# Fitting a minibinder to an IS200/IS605 family transposase

Let's begin with the surface our binder covers: a stretch of beta sheet rich in histidines and aromatic rings, bordered by charged loops and by helices bearing leucines and arginines. It belongs to our target, an IS200/IS605 family transposase from Armatimonas sp.

Here is the target: MPSVHNEVYLHLVWATWDRLPLLSPMRRERAFEEMVRKAGARRCSIVAINGMEDHVHILLHLATTSSIADLVHDLKGASSWLLNQDSEGEFRWQGGYGVFPVAPQALERVTDYIQKQEEHHREHTLNRLLEL

And here is the starting binder, with 64 residues and three helices: QLMDDYTEEEFEVYKKAFDLYFNSRPRPTKKERKELMAFLKKKYPKVYPYMKEVDEFLYGDDNQ

Predicted structure:
């Protein structure tokens, strides 16, 4: 990979409506494939994507001419439309999203975090965080 | 800014805050979220604005 001149990387996150567990394993596979395709069509690339039953994390390489808000709108819209064509019931994303810029030296660590979502256990507590 | 440079400590806080918001079960209580936001605002101001936006879009109606 060439040097990172003029490259912008973002950690994006959003959730299903009301945090309902709407993302079955099959829906995740279909939604992620559609998001990768749609990002590529906008000259952006999804470096990493993963999620659980109620949210998605994306590490995105943003094209210099793309609006983040427009891209997220497209990714949410295309995937929502696709998932609503199946027989698993109504699908909705929650409005809004989180966006976190990622410095080049942090790309591997953020990629690792995203790819290991199933290993992040639900036993984390506030007390462990506050002891930092 | 689109390109923040976190220290190792800031990155650990970033991961743990995400895990609390998205991966913890049961989900964090309103009290726990308020305590986290106060903690981040005071000790990790580079992380705070991003996690506050996550808190608002996930729980904005419940934050009273």
């Amino acid at each position: 990979m060439p040097s990172v001149h003029n490259e912008v990387y973002l950690h994006l996150v959003w959730a299903t409506w009301d945090r309902l567990p709407l993302l079955s394993p099959m829906r995740r596979e279909r939604a992620f494939e559609e998001m990768v395709r749609k990002a590529g069509a906008r000259r952006c690339s999804i470096v990493a994507i993963n999620g659980m039953e109620d949210h998605v994390h994306i590490l995105l390489h943003l094209a210099t001419t793309s609006s983040i808000a427009d891209l997220v709108h497209d990714l949410k819209g295309a995937s929502s439309w696709l998932l609503n064509q199946d027989s698993e019931g109504e699908f909705r994303w929650q409005g809004g999203y989180g966006v976190f810029p990622v410095a080049p030296q942090a790309l591997e660590r953020v990629t690792d975090y995203i790819q290991k979502q199933e290993e992040h256990h639900r036993e984390h507590t506030l007390n462990r965080l506050l002891e930092l | 800014q689109l390109m923040d440079d976190y220290t190792e400590e800031e990155f650990e806080v970033y991961k743990k805050a995400f895990d609390l918001y998205f991966n913890s079960r049961p989900r964090p209580t309103k009290k726990e979220r308020k305590e986290l936001m106060a903690f981040l605002k005071k000790k990790y101001p580079k992380v705070y604005p991003y996690m506050k936006e996550v808190d608002e879009f996930l729980y904005g109606d419940d934050n009273q």

Every structure you'll meet is computed, and every verdict on binding is inferred from those predictions, with nothing measured. A script chooses the swaps, always in the binder, and we compare each mutant with the parent, the best design so far.

## 1. p.Leu58Asn

We start in the binder's third helix, where Leu58 only grazes target Ala15 and Arg19. Against the parent, p.Leu58Asn is predicted to be worse. Asparagine gains a backbone hydrogen bond with target Arg19, so the contacts don't explain the loss.

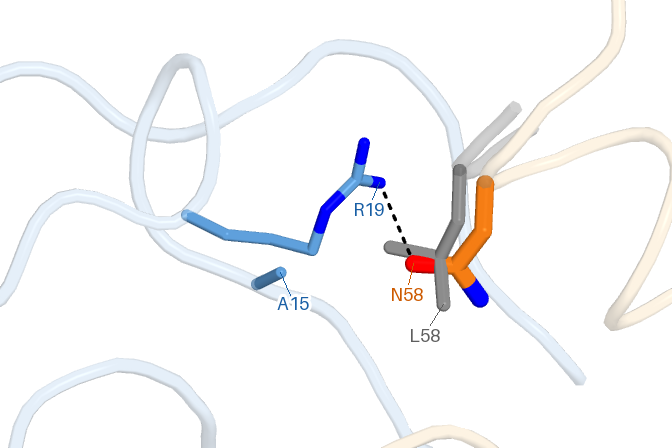
Here is p.Leu58Asn, with the old side chain gray, the new one orange, and target Ala15 and Arg19 blue. Throughout, dashed lines are the polar contacts of just the one model drawn; the description keeps to bonds found in a majority of the models.

## 2. p.Arg27His

Arg27, in a binder loop, lies against target Arg19 and hydrogen-bonds to its backbone. We try p.Arg27His, and predicted binding rises. Histidine loses that bond but keeps the contact, and being mostly neutral, it probably relieves repulsion between the positive charges. This becomes the parent.

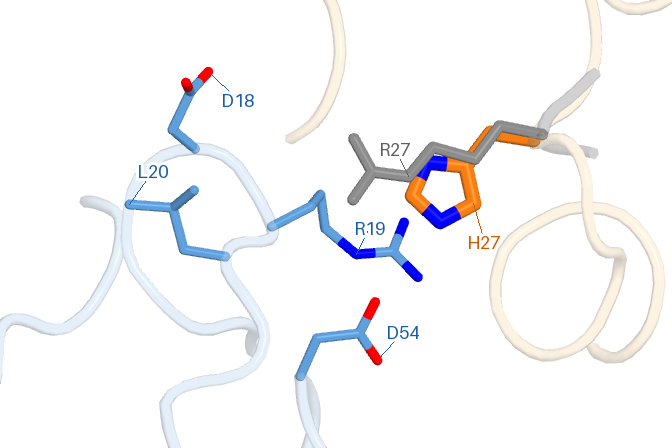
We see p.Arg27His with target Asp18, Arg19, Leu20 and Asp54.

## 3. p.Glu8Val

In the binder's first helix, Glu8 forms a salt bridge with target Arg109. The binder with p.Glu8Val is expected to match the parent. Valine finds no lasting partner, which suggests the bridge contributes little. After a tie, we keep the parent.

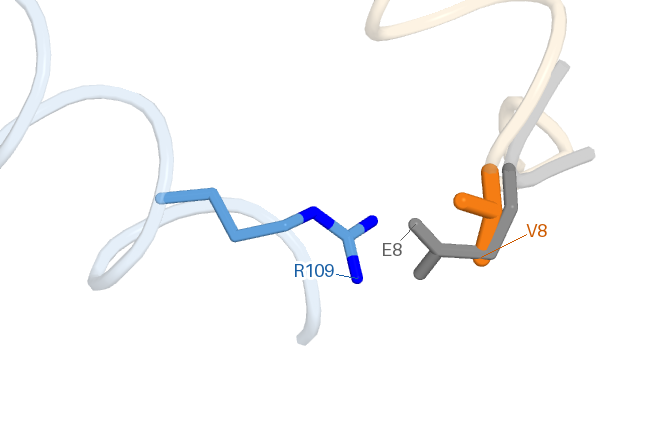
This is p.Glu8Val beside target Arg109.

## 4. p.Tyr14Trp

Along the same helix, Tyr14 touches target His11 and Phe100, hydrogen-bonding to the histidine. Compared with the parent, p.Tyr14Trp is computed to be better. Tryptophan rests against target His11 and Tyr113, while binder Tyr50 takes up a hydrogen bond to that histidine. The broader ring may bridge the target's sheet and helix more effectively. We carry it forward.

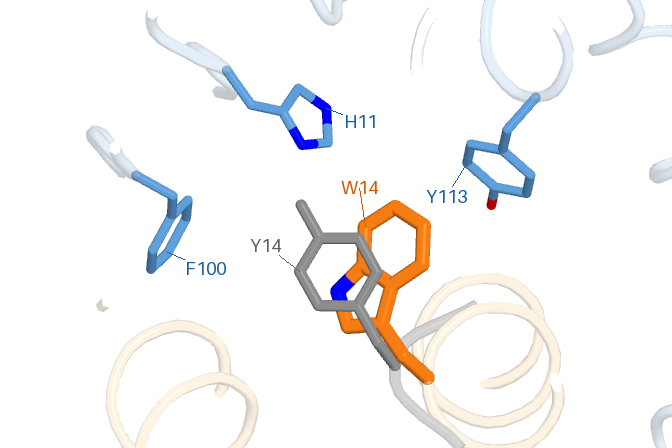
Target His11, Phe100 and Tyr113 accompany p.Tyr14Trp.

## 5. p.Met3Ile, p.Glu8Asp, p.Phe18Tyr and p.His27Arg

Now four swaps arrive together. Binder Met3 touches target Val110, and Glu8 pairs with target Arg109. First-helix Phe18 meets target His11, Val13 and Tyr113, while binder His27 touches target Arg19 and now hydrogen-bonds to target Asp54.

We try the set, and modelled binding drops sharply. Ile3 and Asp8 keep their partners, Tyr18 trades target Val13 for a hydrogen bond to target His57, and Arg27 again brings like charges together. That repulsion, or burying a hydroxyl, may hurt, but we can't separate them.

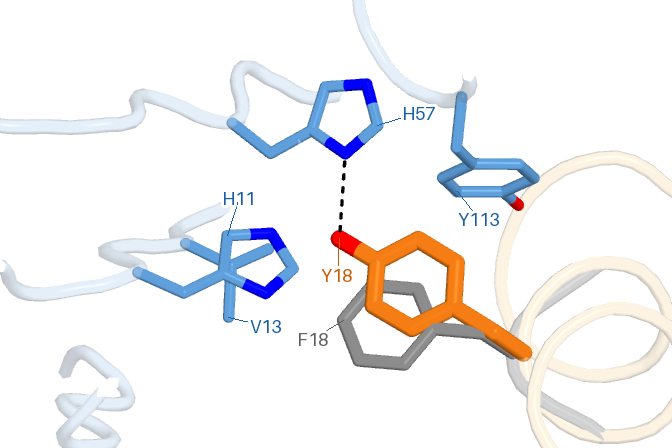
We see p.Phe18Tyr with target His11, Val13, His57 and Tyr113.

## 6. p.Leu2Arg, p.Phe22Ala, p.Phe39Trp and p.Tyr50Leu

Binder Leu2 touches target Pro101, and first-helix Phe22 meets target Val13 and His55, with a backbone hydrogen bond to target Arg19. Second-helix Phe39 contacts target Leu130 and Leu132, while third-helix Tyr50 engages target His11 and Phe100.

The binder with these swaps is predicted to fall far below the parent. Ala22 retains only target His55, Leu50 loses the hydrogen bond, Arg2 scarcely reaches its partner, and Trp39 shifts toward target Leu129. Losing aromatic rings is a plausible cause, though no swap is isolated.

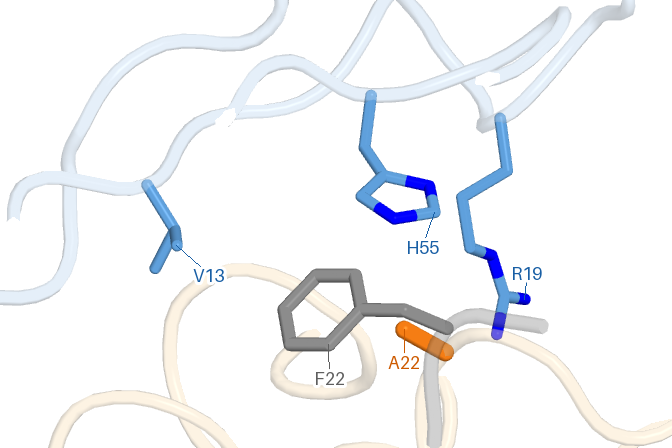
This is p.Phe22Ala with target Val13, Arg19 and His55.

## 7. p.Phe39Tyr

Binder Phe39 leans on target Leu130 and Leu132. Set against the parent, p.Phe39Tyr is predicted to be equivalent. Tyrosine keeps only Leu130, but binder Val13 and Lys16 pick up target Leu132, perhaps compensating.

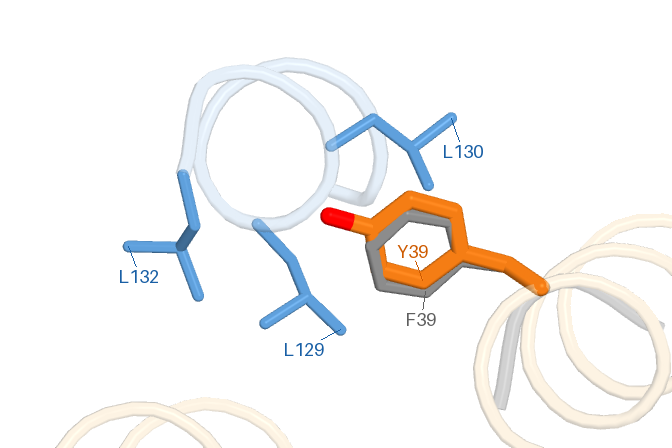
Target Leu129, Leu130 and Leu132 appear with p.Phe39Tyr.

## 8. p.Phe39Val

What about shrinking that ring beside those same leucines? We try p.Phe39Val, and computed binding holds steady. Valine merely brushes target Leu132, so the ring appears dispensable.

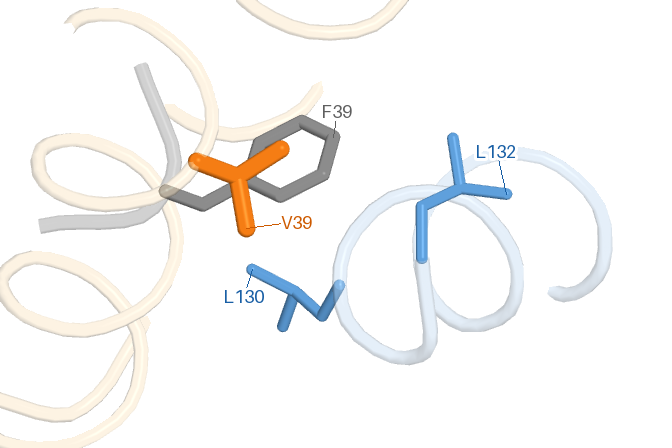
Here is p.Phe39Val with target Leu130 and Leu132.

## 9. p.Phe18Arg, p.Tyr21Arg, p.Phe22Ala and p.Ser24Gly

Between them, binder Phe18 and Phe22 cover target His11, Val13, His55 and Tyr113. Binder Tyr21 and Phe22 make backbone hydrogen bonds with target Arg19, while Ser24, in the following loop, has no stable partner.

The binder with all four swaps is expected to underperform the parent by a wide margin. It can't be placed reliably, so we have no new contacts to read. Replacing rings with charges or a methyl group probably disrupts the hydrophobic face.

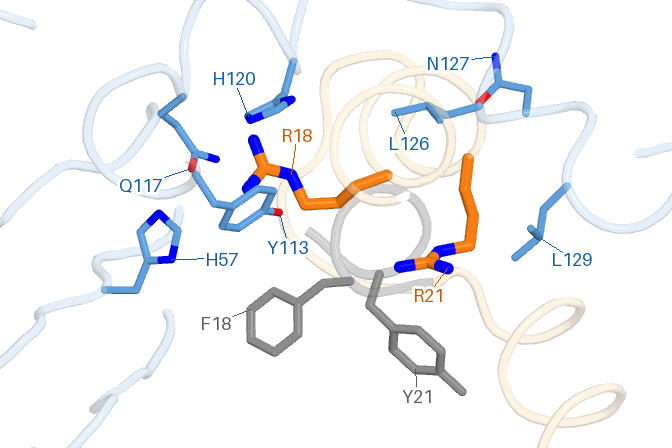
Laid onto the parent's pose, p.Phe18Arg and p.Tyr21Arg appear with target residues including His57, Tyr113, His120 and Leu126.

## 10. p.Glu8Asp

We return to binder Glu8 and its bridge to target Arg109. Relative to the parent, p.Glu8Asp is modelled as equivalent. The shorter acid still makes the bridge, so this swap alone is unlikely to explain mutant 5.

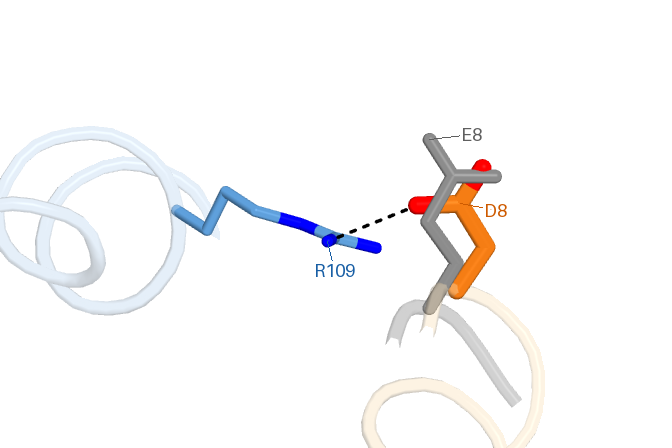
We see p.Glu8Asp beside target Arg109.

## 11. p.Glu35Gln

Glu35, in the binder's second helix, just skims target Leu130. We try p.Glu35Gln, and predicted binding stays level. Glutamine lightly brushes target Leu126 and Leu130, so charge seems unimportant at this edge.

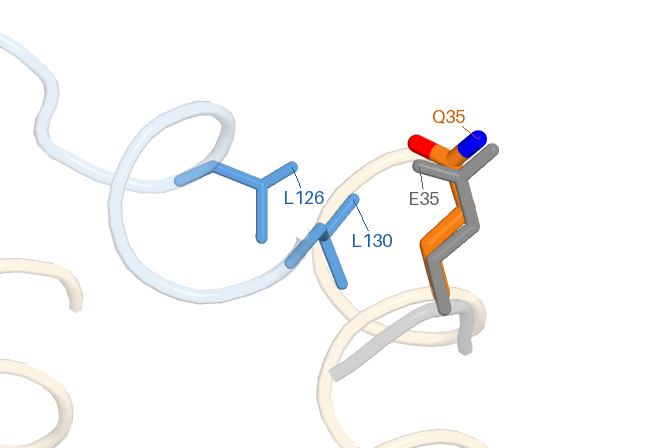
Target Leu126 and Leu130 accompany p.Glu35Gln.

## 12. p.Phe18Met, p.Ser24Ala, p.Glu35Gln and p.Phe39Val

Recall that binder Phe18 meets target His11, Val13 and Tyr113, while binder Ser24 lacks a regular partner. Binder Glu35 skims target Leu130, and Phe39 touches both that leucine and target Leu132.

The binder with these swaps is predicted to outbind the parent, and we carry all four forward. Met18 keeps only target Tyr113, Ala24 meets target Arg122, and Gln35 and Val39 make glancing contacts. Nearby, binder Leu20 gains target Thr125 and Leu129, and binder Phe22 gains target His57.

The swaps at 35 and 39 are each neutral alone, which points toward 18, 24 or the combination. Perhaps flexible methionine and nonpolar alanine let their neighbours settle more snugly.

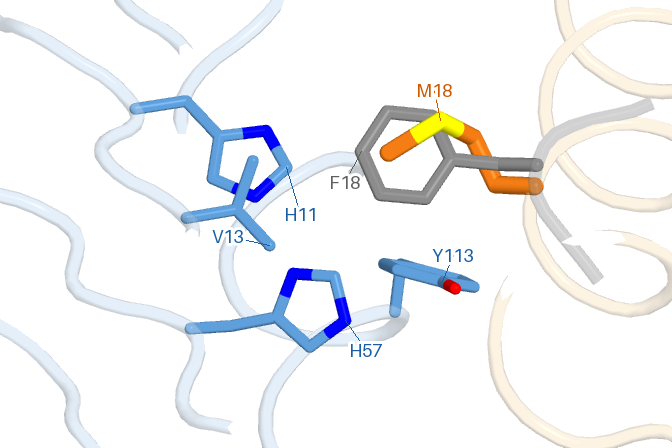
Here is p.Phe18Met with target His11, Val13, His57 and Tyr113.

## 13. p.Phe57Met

In the binder's third helix, Phe57 covers target Val13, Gln94, Tyr97 and Gly98. Against the new parent, p.Phe57Met is computed to be equivalent. Methionine preserves most of that contact and a backbone hydrogen bond with target Gln94, so a flexible hydrophobic chain seems sufficient.

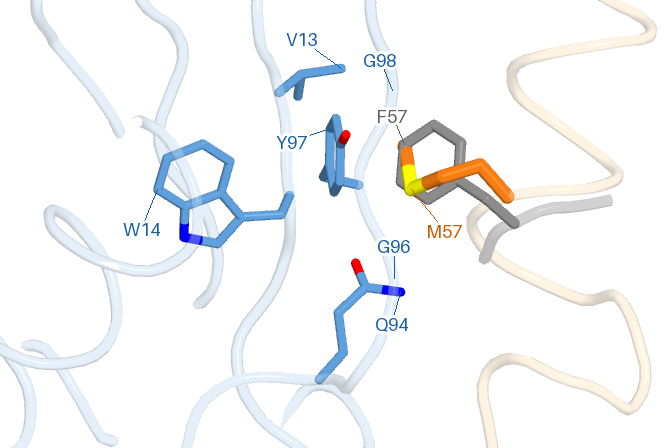
This is p.Phe57Met with target Val13, Trp14, Gln94, Gly96, Tyr97 and Gly98.

## 14. p.His27Arg

Binder His27 now touches target Arg19, hydrogen-bonds to target Asp54 and has a backbone hydrogen bond with target Arg122. We try p.His27Arg alone, and modelled binding drops. Arginine loses those bonds and puts its charge beside target Arg19, which supports our reading of mutant 2.

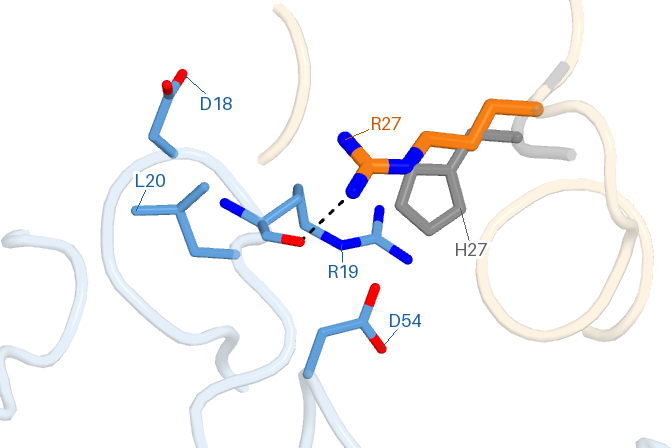
We see p.His27Arg with target Asp18, Arg19, Leu20 and Asp54.

## 15. p.Asp19Asn

Asp19, in the binder's first helix, rests against target His120. The binder with p.Asp19Asn is expected to match the parent. Asparagine keeps that contact, suggesting shape matters more than charge here.

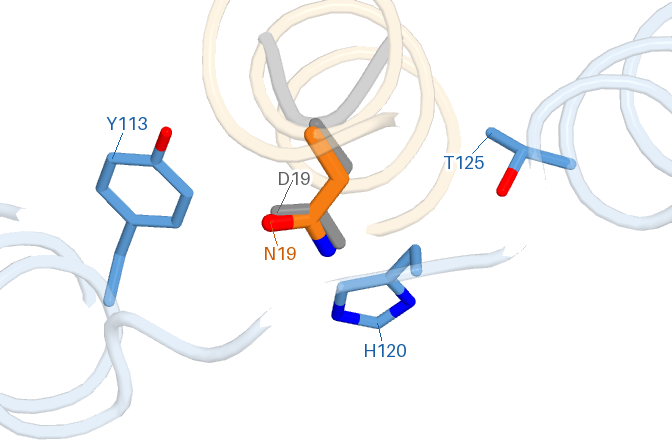
Target Tyr113, His120 and Thr125 appear with p.Asp19Asn.

## 16. p.Lys16Leu

A turn earlier, binder Lys16 touches target Leu129 near positively charged target Arg128. Compared with the parent, p.Lys16Leu is predicted to be equivalent. Leucine contacts both, and binder Glu12 gains a salt bridge to that arginine. Apparently, separating like charges doesn't always pay.

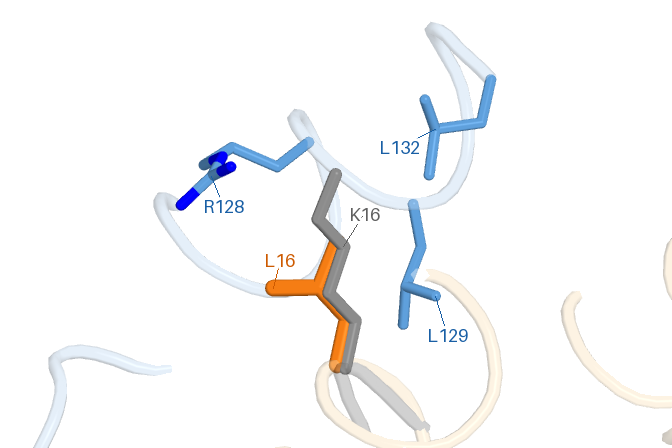
Here is p.Lys16Leu with target Arg128, Leu129 and Leu132.

## 17. p.Gln1Ser

At the binder's tip, Gln1 has no persistent contact. We try p.Gln1Ser, and computed binding holds steady. Serine reaches target Pro101 and Ala103, hydrogen-bonding to the latter's backbone, but pinning down a loose end may cost as much as it gains.

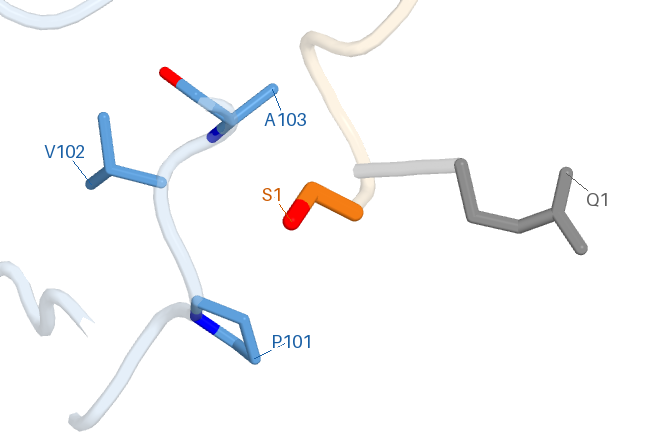
This is p.Gln1Ser with target Pro101, Val102 and Ala103.

## 18. p.Lys43Ser

From the binder's second helix, Lys43 hydrogen-bonds to the backbone of target Leu132. The binder with p.Lys43Ser is predicted to equal the parent. Serine loses touch, while binder Asp4 gains a backbone hydrogen bond with target Gln105. The lost bond may be minor, or offset.

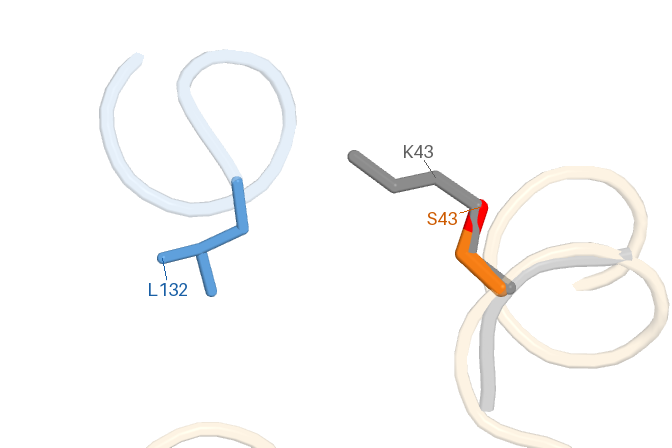
We see p.Lys43Ser with target Leu132.

## 19. p.Lys15Ile

Lys15, in the binder's first helix, lies against target Tyr113. Next to the parent, p.Lys15Ile is modelled as equivalent. Isoleucine meets the same ring, so lysine probably contributes through its hydrocarbon stem.

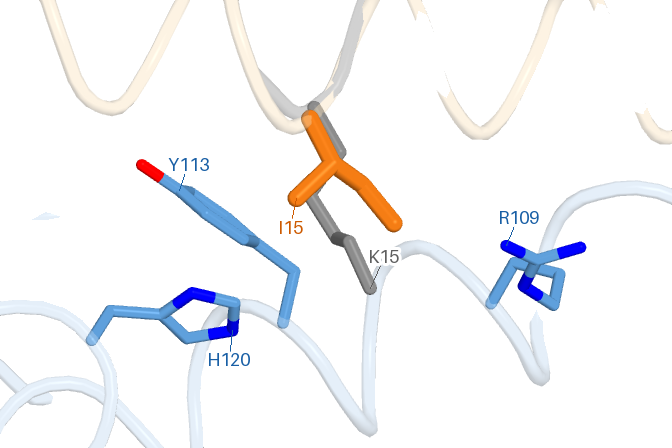
Target Arg109, Tyr113 and His120 accompany p.Lys15Ile.

## What this target wants

Our best design is mutant 12, predicted to bind far better than the start. It carries p.Tyr14Trp, p.Phe18Met, p.Ser24Ala, p.Arg27His, p.Glu35Gln and p.Phe39Val, and its interface is modelled with confidence.

Here is its sequence: QLMDDYTEEEFEVWKKAMDLYFNARPHPTKKERKQLMAVLKKKYPKVYPYMKEVDEFLYGDDNQ

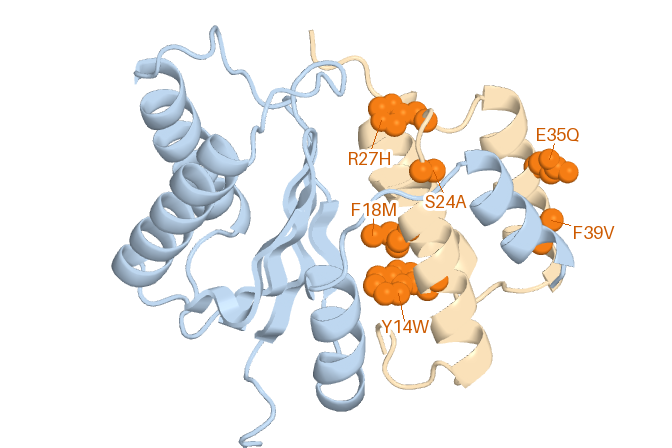
The whole complex shows the target in pale blue and the binder in pale orange, with side chains changed from the start as orange spheres.

So what should you take home? The predictions favor a largely hydrophobic face on the binder's first helix. Trp14, a gain on its own, ends up against target Val110 and Tyr113, and binder Met18 shares that tyrosine. Binder Phe22 covers target Val13, His55 and His57, while binder Leu20 meets target Thr125, Leu126 and Leu129. On the third helix, Tyr50 and Val54 contact target Phe100, and position 57 accepts phenylalanine or methionine.

Around the binder's loop, they favor histidine at 27, where it can hydrogen-bond to target Asp54 without bringing a full charge to target Arg19. Binder Ala24 meets target Arg122, though, like Met18, it earns its place only as part of a group. Binder Asn23 hydrogen-bonds to target His55 and Gln117, and binder Arg25 pairs with target Glu53 and Asp54, but no swap tests either.

Binder positions 1, 8, 15, 16, 19, 35, 39 and 43 tolerate the single swaps we've seen. The predictions argue against arginine at 27 and asparagine at 58 and, on evidence from grouped swaps only, against tyrosine or arginine at 18 and against cutting Phe22 back to alanine.